The target is a GNAT superfamily N-acetyltransferase from Polymorphobacter.

Target sequence: MIRPAIHADIPLLPAIEAAAAMLFRGTHVDGFADAWPNRPETFARAHRAGLLWIAEQDGVPAGFVFGEACPEGLYVRELSVAPRAQQRGLGAALMRTAIAHARALGWGRVLLTTDRTLPWNAPFYARLGFVLVDDAIPPTLRARLAQQARDGFPMQHRCAMLLDCHEQGTAFTAGA

Starting antibody Fv, with heavy (HC) and light (LC) chains each numbered sequentially: VH: QVQLLESGAELARPGASVKLSCKASGYKFIWYNMQWVRQRPGQGLEWIGAIDPSDGDTRYSQKFKGKATLTADTSSSTASMQLSSLASEDSAVYYCARFGRTSGYWGQGTSVTVSS VL: DIQMTQSPSSLSASLGGKVTITCKANQDLLDLVAWYQHKPGKGPRLLIYYAKTLKSGISSRFSGSGSGRDYSFSISNLEPEDAATYYCLQHVQPTRTFGGGTKLEIK

Modelled complex:
């Protein structure tokens, strides 16, 4: 079940993010498995903006997605699903809810940055209708990529992706 | 191969400050947090704090706020901890460590002795 | 802060035997628990991470189990070099917490 967050969810989300990051162990971004999760204040800001959604499994929060409003539309900051709840389509359901929200508000695009090759990153978003952007990268994504470069990310593996909210696609849905 | 080389033993008077250093090699320094842990004689391990070298962000155990100050110099791949207002209870072995959810690499430990 | 209660605080066991150490948290750790071995004069050594995953190069005599708030660590076929202090560690939060430690003596 996907729902908007309530305030009581926020203390649980950093742990979900930390557990979800275990997917990166042994990859070219092994360090992401040890990264500090977002602070509760960051989640609270997204919650106040109505841009934080929860996936429940058996009545317990098991995943989330949150973003920020930007001039181009919705910037998705983080999508995390706890390992025990993965492979059940919760990631796709969370993203579809965020996209539907952006469309309902008349926003032009949904924007994100991700890893170019990991199956749960760019290939996953491509199946949802996101496309890679190499030229004319939107200002919001350019700023995020610049920050990631300063943070020491392997920039050869980073990419910018967007989804045009004016398009409706027919796509197969795969579990995250 | 990951290596963490700590600075040498310190002898200090009560009220003084010391700065311990930890030189990292064998990995991308700014990709991993550097942690500090102490062990007082006859006591268990105590987590002090950690620093994210990429932006200098820090987290501290409540007990060590105001006592420890963590810094990192990315040009030399060196993390440092300053201990201030030293007291006899601060006499301990201090470790730097890169331990996360999938790995644990530790320095050899630095002895700090606080005496009059 | 997350509290970690480790028991027993000490134990003594015979060569070739088996021991089990427990660690209980005051909240769900989502399997983000590590087990460390610490010997005098050396840095701590990671044995188990993610509750159950054996670190590369560590003997399969070491094992981890548990979930939620309750975790266990076992050593089978005890050897003289297993004499050490063992710690659980939560790494759910950036502000880490060690258990109180278990001193193992081999008779």
């Amino acid at each position: 079940m996907i729902r908007p967050a309530i305030h009581a969810d926020i203390p649980l989300l950093p742990a979900i993010e930390a557990a979800a990051a275990m997917l990166f162990r042994g990859t070219h971004v092994d360090g992401f498995a040890d990264a500090w999760p977002n602070r509760p204040e960051t989640f609270a800001r997204a919650h106040r903006a109505g841009l934080l959604w929860i996936a429940e499994q058996d009545g317990v929060p098991a995943g989330f997605v949150f973003g920020e409003a930007c001039p181009e539309g919705l910037y998705v900051r983080e999508l995390s699903v706890a390992p025990r709840a993965q492979q059940r389509g919760l990631g796709a359901a969370l993203m579809r809810t965020a996209i539907a929200h952006a469309r309902a508000l008349g926003w032009g695009r949904v924007l994100l940055t991700t890893d170019r090759t990991l199956p749960w990153n760019a290939p996953f978003y491509a199946r949802l209708g996101f496309v890679l952007v190499d030229d004319a990268i939107p200002p919001t994504l350019r700023a995020r990529l610049a920050q990631q470069a300063r943070d020491g990310f392997p920039m050869q593996h980073r990419c910018a992706m967007l989804l045009d909210c004016h398009e409706q696609g027919t796509a197969f849905t795969a579990g995250a | 191969q990951v290596q963490l080389l700590e600075s040498g033993a310190e002898l200090a008077r009560p009220g003084a400050s010391v700065k311990l250093s930890c030189k990292a090699s064998g990995y991308k320094f700014i990709w991993y947090n550097m942690q500090w842990v102490r062990q007082r004689p006859g006591q268990g391990l105590e987590w002090i704090g950690a620093i994210d070298p990429s932006d200098g962000d820090t987290r501290y155990s409540q007990k060590f706020k105001g006592k420890a100050t963590l810094t990192a110099d990315t040009s030399s791949s060196t993390a440092s901890m300053q201990l201030s207002s030293l007291a006899s209870e601060d006499s301990a072995v201090y470790y730097c460590a890169r331990f996360g959810r999938t790995s644990g690499y530790w320095g050899q430990g630095t002895s700090v002795t606080v005496s009059s | 802060d997350i509290q970690m209660t480790q028991s027993p605080s000490s134990l003594s066991a015979s060569l070739g035997g088996k021991v089990t150490i427990t660690c209980k948290a005051n909240q769900d750790l989502l399997d983000l628990v590590a087990w460390y071995q610490h010997k005098p004069g050396k840095g701590p050594r990671l044995l188990i991470y993610y509750a159950k995953t054996l670190k590369s190069g560590i003997s399969s005599r070491f094992s981890g189990s548990g979930s939620g708030r309750d975790y266990s660590f076992s050593i089978s076929n005890l050897e003289p070099e297993d004499a050490a202090t063992y710690y659980c560690l939560q790494h759910v939060q950036p502000t880490r917490t060690f258990g109180g430690g278990t001193k193992l003596e081999i008779k």

All structures and binding effects described here are computed predictions, not laboratory measurements.

Trial 1 makes HC T58L + LC L32I + LC Y49N. LC Leu32 rests against target Ala18, Ala19 and Met22, while HC Thr58 grazes target Trp36 and Arg39, and LC Tyr49 grazes target Arg25. The starting design is predicted to remain by far the better binder. The variant cannot be placed reliably on the target, so its contacts offer no explanation.

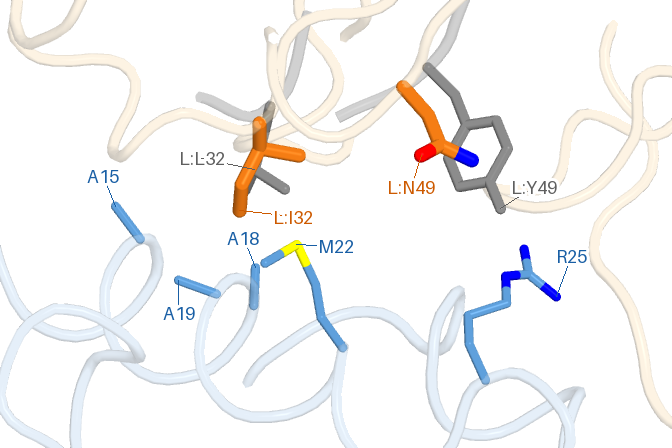
LC L32I and LC Y49N near target Ala18, Met22 and Arg25, with old side chains gray, new ones orange and target residues blue. Throughout, dashed lines are the polar contacts of just the one model drawn; the text follows the consensus of the predictions, so the two can differ.

Trial 2 tries HC R101N + LC D28Y. HC Arg101 lies against target Ala18 and Met22 and hydrogen-bonds with target Ala33, Asp34 and Ala35; LC Asp28 has no steady partner. The modelled grip is much looser, with no dependable binding position. Asparagine may be too short to span both patches, though neither change is isolated.

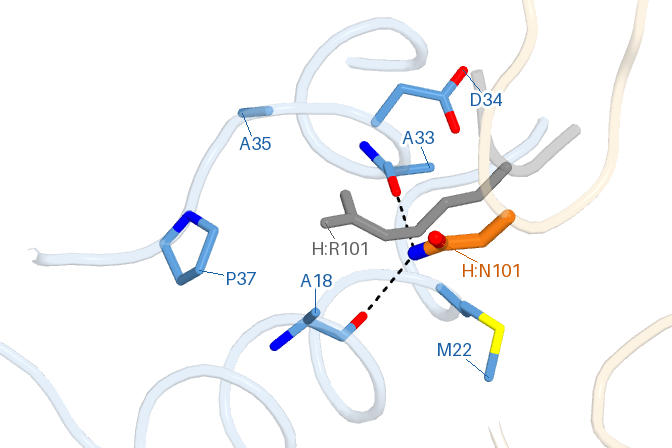
HC R101N near target Ala18, Met22 and Ala33 to Ala35.

Trial 3 combines HC S54G + HC G100R + HC R101K. Alongside the well-connected HC Arg101, it replaces HC Ser54 and Gly100, which brush target Asp151 and Asp34 respectively. The combination is predicted to be very harmful to binding. No convincing complex emerges to show which change matters.

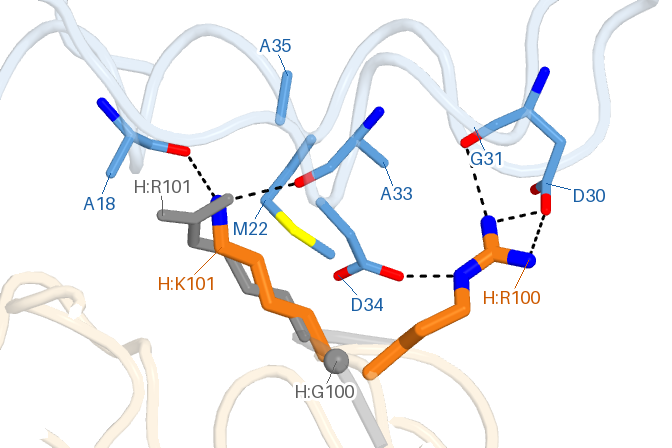
HC R101K and HC G100R near target Met22, Asp30 and Asp34.

Trial 4 makes HC R101K + LC L30Y + LC Q93L. HC Arg101 again starts with its packing and hydrogen bonds, LC Leu30 touches target Ala15 and Ala19, and LC Gln93 has no lasting contact. The computed result is a gain in affinity, and this variant becomes the current lead.

HC Lys101 keeps arginine's contacts except the bond to target Ala35. LC Tyr30 extends to target Ala82 and Arg84, LC Leu93 covers target Pro14 and Ala15, and LC Asp28 gains a salt bridge to target Arg84. Broader burial of the small, nonpolar helix residues plausibly explains the gain.

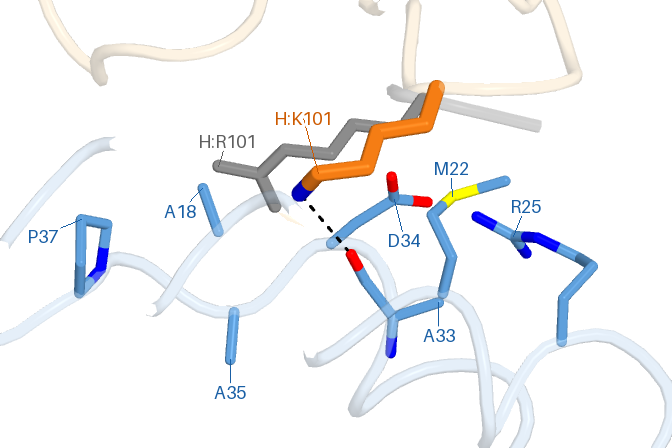
HC R101K near target Ala18, Met22, Ala33 and Asp34.

Trial 5 tries HC I51V + LC Y50N + LC L93A. HC Ile51 skims target Trp36, LC Tyr50 meets target Met22, and LC Leu93 covers target Pro14 and Ala15. Against the current lead, the variant is expected to bind far more weakly. LC Asn50 still reaches target Met22, but LC Ala93 loses its contacts and HC Lys101 leaves target Ala18. Reduced nonpolar packing is a likely cause.

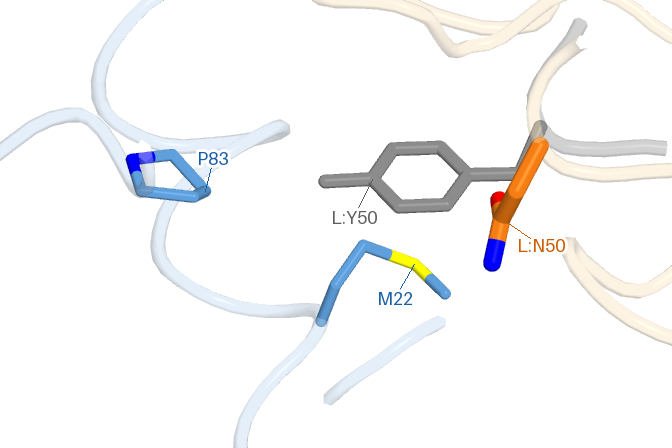
LC Y50N near target Met22 and Pro83.

Trial 6 pairs HC N33Y + HC G100R. HC Asn33 touches target Trp36 and hydrogen-bonds to the backbone of target Asp34, a residue HC Gly100 scarcely reaches. With these changes, the current lead is predicted to be outperformed, so both carry forward.

HC Tyr33 keeps asparagine's contacts, and HC Arg100 forms a salt bridge with target Asp34. That charge pairing may offset lost hydrogen bonds to target Gly152 and Ala33. HC Arg100 and Lys101 also appear together in trial 3, suggesting that its result reflects HC S54G or the different surrounding sequence.

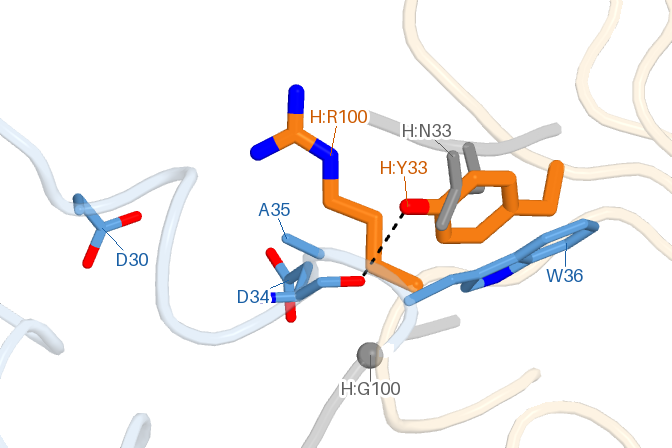
HC N33Y and HC G100R near target Asp30, Asp34 and Trp36.

Trial 7 makes LC D28S + LC Y30W + LC D31I. LC Asp28 pairs with target Arg84, which LC Asp31 brushes, and LC Tyr30 covers target Ala15, Ile16, Ala19 and Ala82. The predicted grip is far looser than before. No reliable pose results, but serine cannot keep the salt bridge, and tryptophan may crowd the helix.

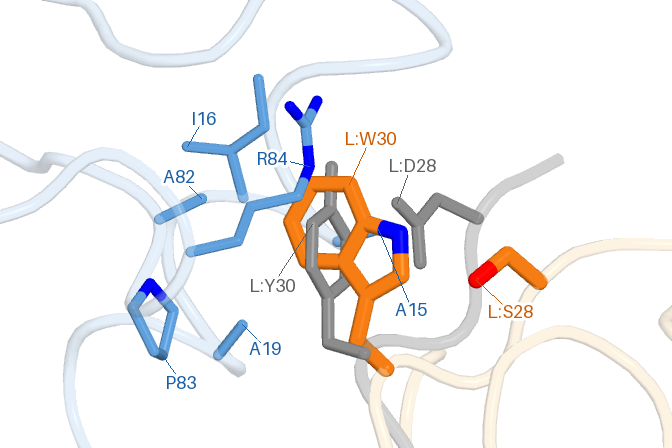
LC Y30W and LC D28S near target Ala15, Ala19 and Arg84.

Trial 8 tries HC D52T + LC L32W. HC Asp52 sits against target Trp36, and LC Leu32 against target Met22. For modelled binding, the pair is severely harmful, leaving the placement uncertain. One possibility is that tryptophan is too bulky for the space leucine fills.

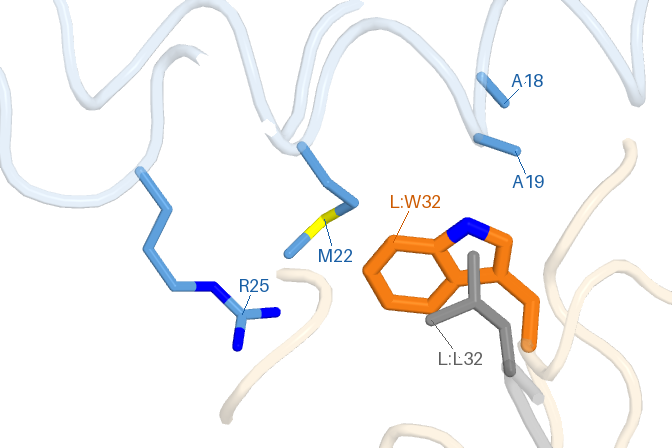
LC L32W near target Ala18, Ala19, Met22 and Arg25.

Trial 9 makes LC V33L + LC T53N, replacing two residues without steady target contacts. The prediction is a loss in affinity. Neither new residue engages the target, although hydrogen bonds appear elsewhere, to target Arg25, Ala33 and Trp36. The contacts do not explain the loss.

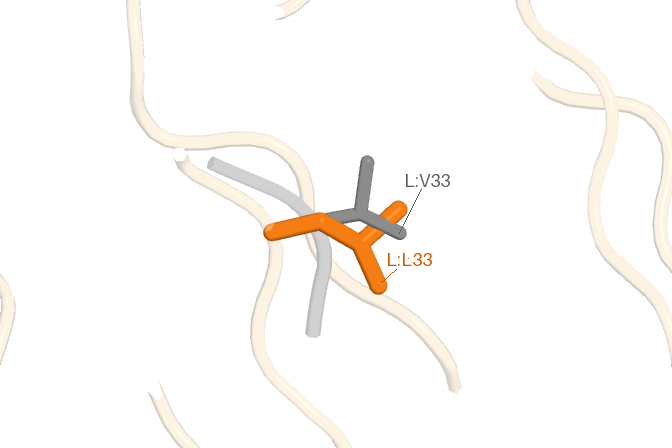
LC V33L, with no target residue close enough to draw.

Trial 10 pairs HC R59G + LC Y30F. HC Arg59 leans on target Trp36 and Arg39, despite sharing the latter's charge, and LC Tyr30 covers the patch around target Ala15. The variant is computed to bind much more weakly than the current lead, with no trustworthy pose. Losing arginine's packing or tyrosine's hydroxyl may outweigh any relief from charge repulsion.

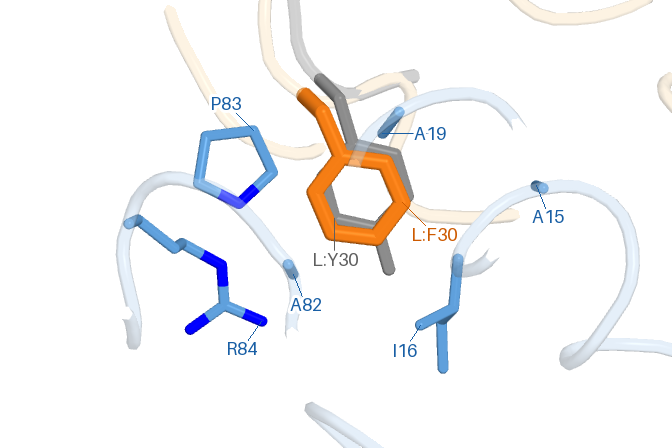
LC Y30F near target Ala15, Ile16, Ala19 and Ala82.

Trial 11 combines HC D52F + LC L93I + LC P94M. HC Asp52 touches target Trp36, LC Leu93 touches target Pro14 and Ala15, and LC Pro94 touches target Trp36 and Pro37. The current lead is expected to remain much the better binder. The variant finds no settled position; perhaps removing proline loosens its loop, or the larger side chains crowd target Trp36.

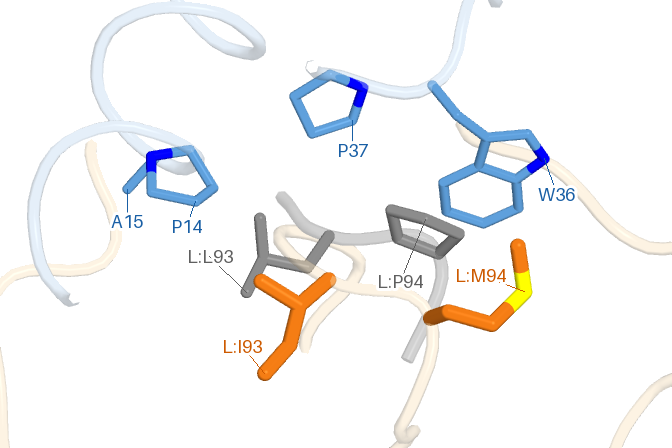
LC L93I and LC P94M near target Pro14, Ala15, Trp36 and Pro37.

Trial 12 tries HC Y33K + LC D31K + LC P94A. HC Tyr33 engages target Asp34 and Trp36, LC Asp31 grazes target Arg84, and LC Pro94 meets target Trp36 and Pro37. The computed grip is much looser. HC Lys33 and LC Ala94 retain only target Trp36, LC Lys31 has no steady contact, and HC Arg100 stops packing against target Asp34. Replacing two rings probably leaves this target loop less well held.

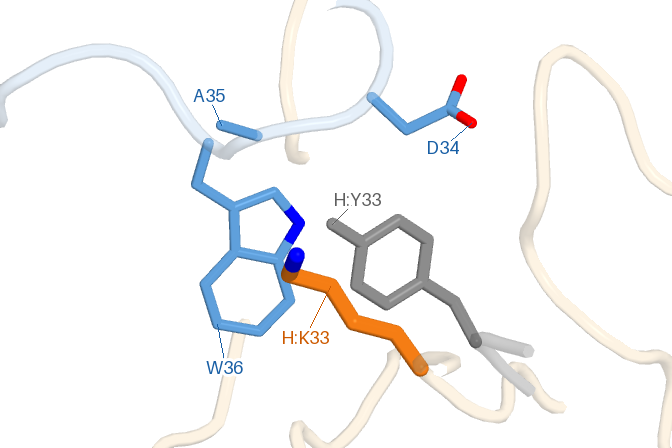
HC Y33K near target Asp34, Ala35 and Trp36.

Trial 13 makes HC I51T + HC R100K + LC Y30S. HC Ile51 skims target Trp36, HC Arg100 pairs with target Asp34, and LC Tyr30 covers target Ala15, Ile16, Ala19 and Ala82. The changes are predicted to harm binding greatly, and no credible complex forms. Serine presumably cannot cover the same surface, and lysine may not reproduce arginine's geometry.

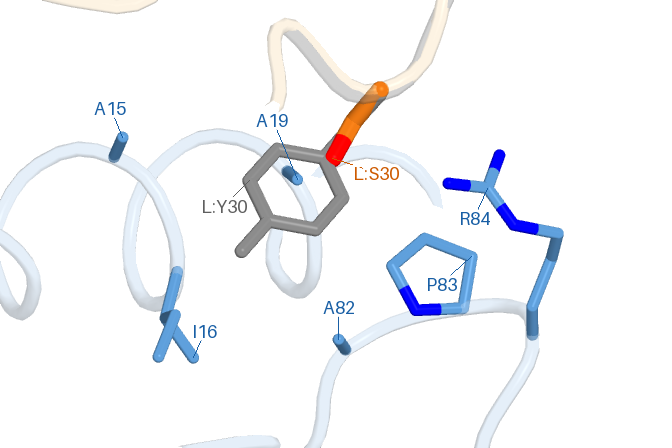
LC Y30S, laid onto the current lead's pose, near target Ala15, Ile16, Ala19 and Ala82.

Trial 14 combines HC D55N + HC F99L + LC V92A. HC Asp55 has no steady partner, HC Phe99 brushes target Trp36, and LC Val92 touches target Ala15. The variant is predicted to bind more tightly than the current lead and replaces it.

Of the new residues, only LC Ala92 steadily touches the target, still at Ala15. HC Arg100 adds a salt bridge to target Asp30, HC Lys101 regains its bond to target Ala33, and HC Tyr33 shifts its hydrogen bond to the backbone of target Trp36, while HC Ala50 and Thr58 lose contacts. The benefit may therefore be indirect, through a resettling of the binder's loops.

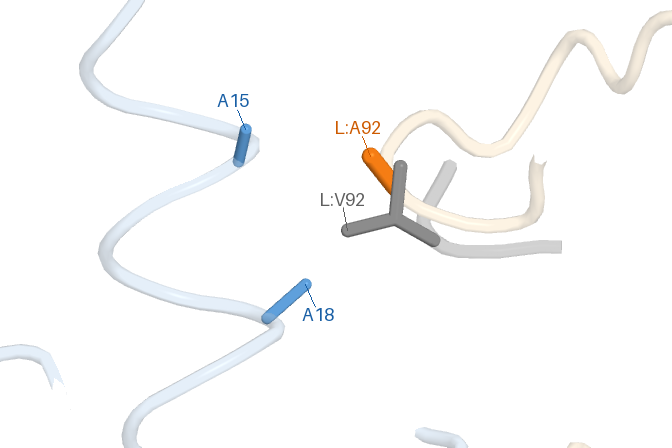
LC V92A near target Ala15 and Ala18.

The best design carries the changes from trials 4, 6 and 14 and is predicted to bind far better than the start.

Final sequence: VH: QVQLLESGAELARPGASVKLSCKASGYKFIWYYMQWVRQRPGQGLEWIGAIDPSNGDTRYSQKFKGKATLTADTSSSTASMQLSSLASEDSAVYYCARLRKTSGYWGQGTSVTVSS VL: DIQMTQSPSSLSASLGGKVTITCKANQDLYDLVAWYQHKPGKGPRLLIYYAKTLKSGISSRFSGSGSGRDYSFSISNLEPEDAATYYCLQHALPTRTFGGGTKLEIK

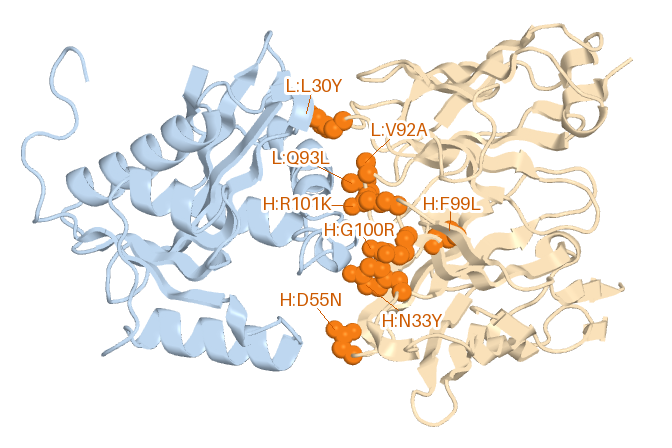
The final complex, with the target pale blue, the binder pale orange and side chains that differ from the start as orange spheres.

The predictions favor nonpolar cover for the target helix from Pro14 to Met22: tyrosines at LC 30 and 50, leucines at LC 32 and 93, and a small residue at LC 92. They favor surrounding target Trp36 with HC Tyr33, Asp52, Asp57 and Arg59 and LC Pro94, while a long side chain at HC 101 links the target's helix and loop. Complementary charges complete the interface: HC Arg100 with target Asp30 and Asp34, HC Asp57 with target Arg39, and LC Asp28 with target Arg84.

Because the changes come in groups, lessons about single positions remain inferences. Still, the predictions disfavor variants that sharply shorten HC 59, HC 101, LC 30 or LC 93, put tryptophan at LC 30 or 32, or replace LC Pro94.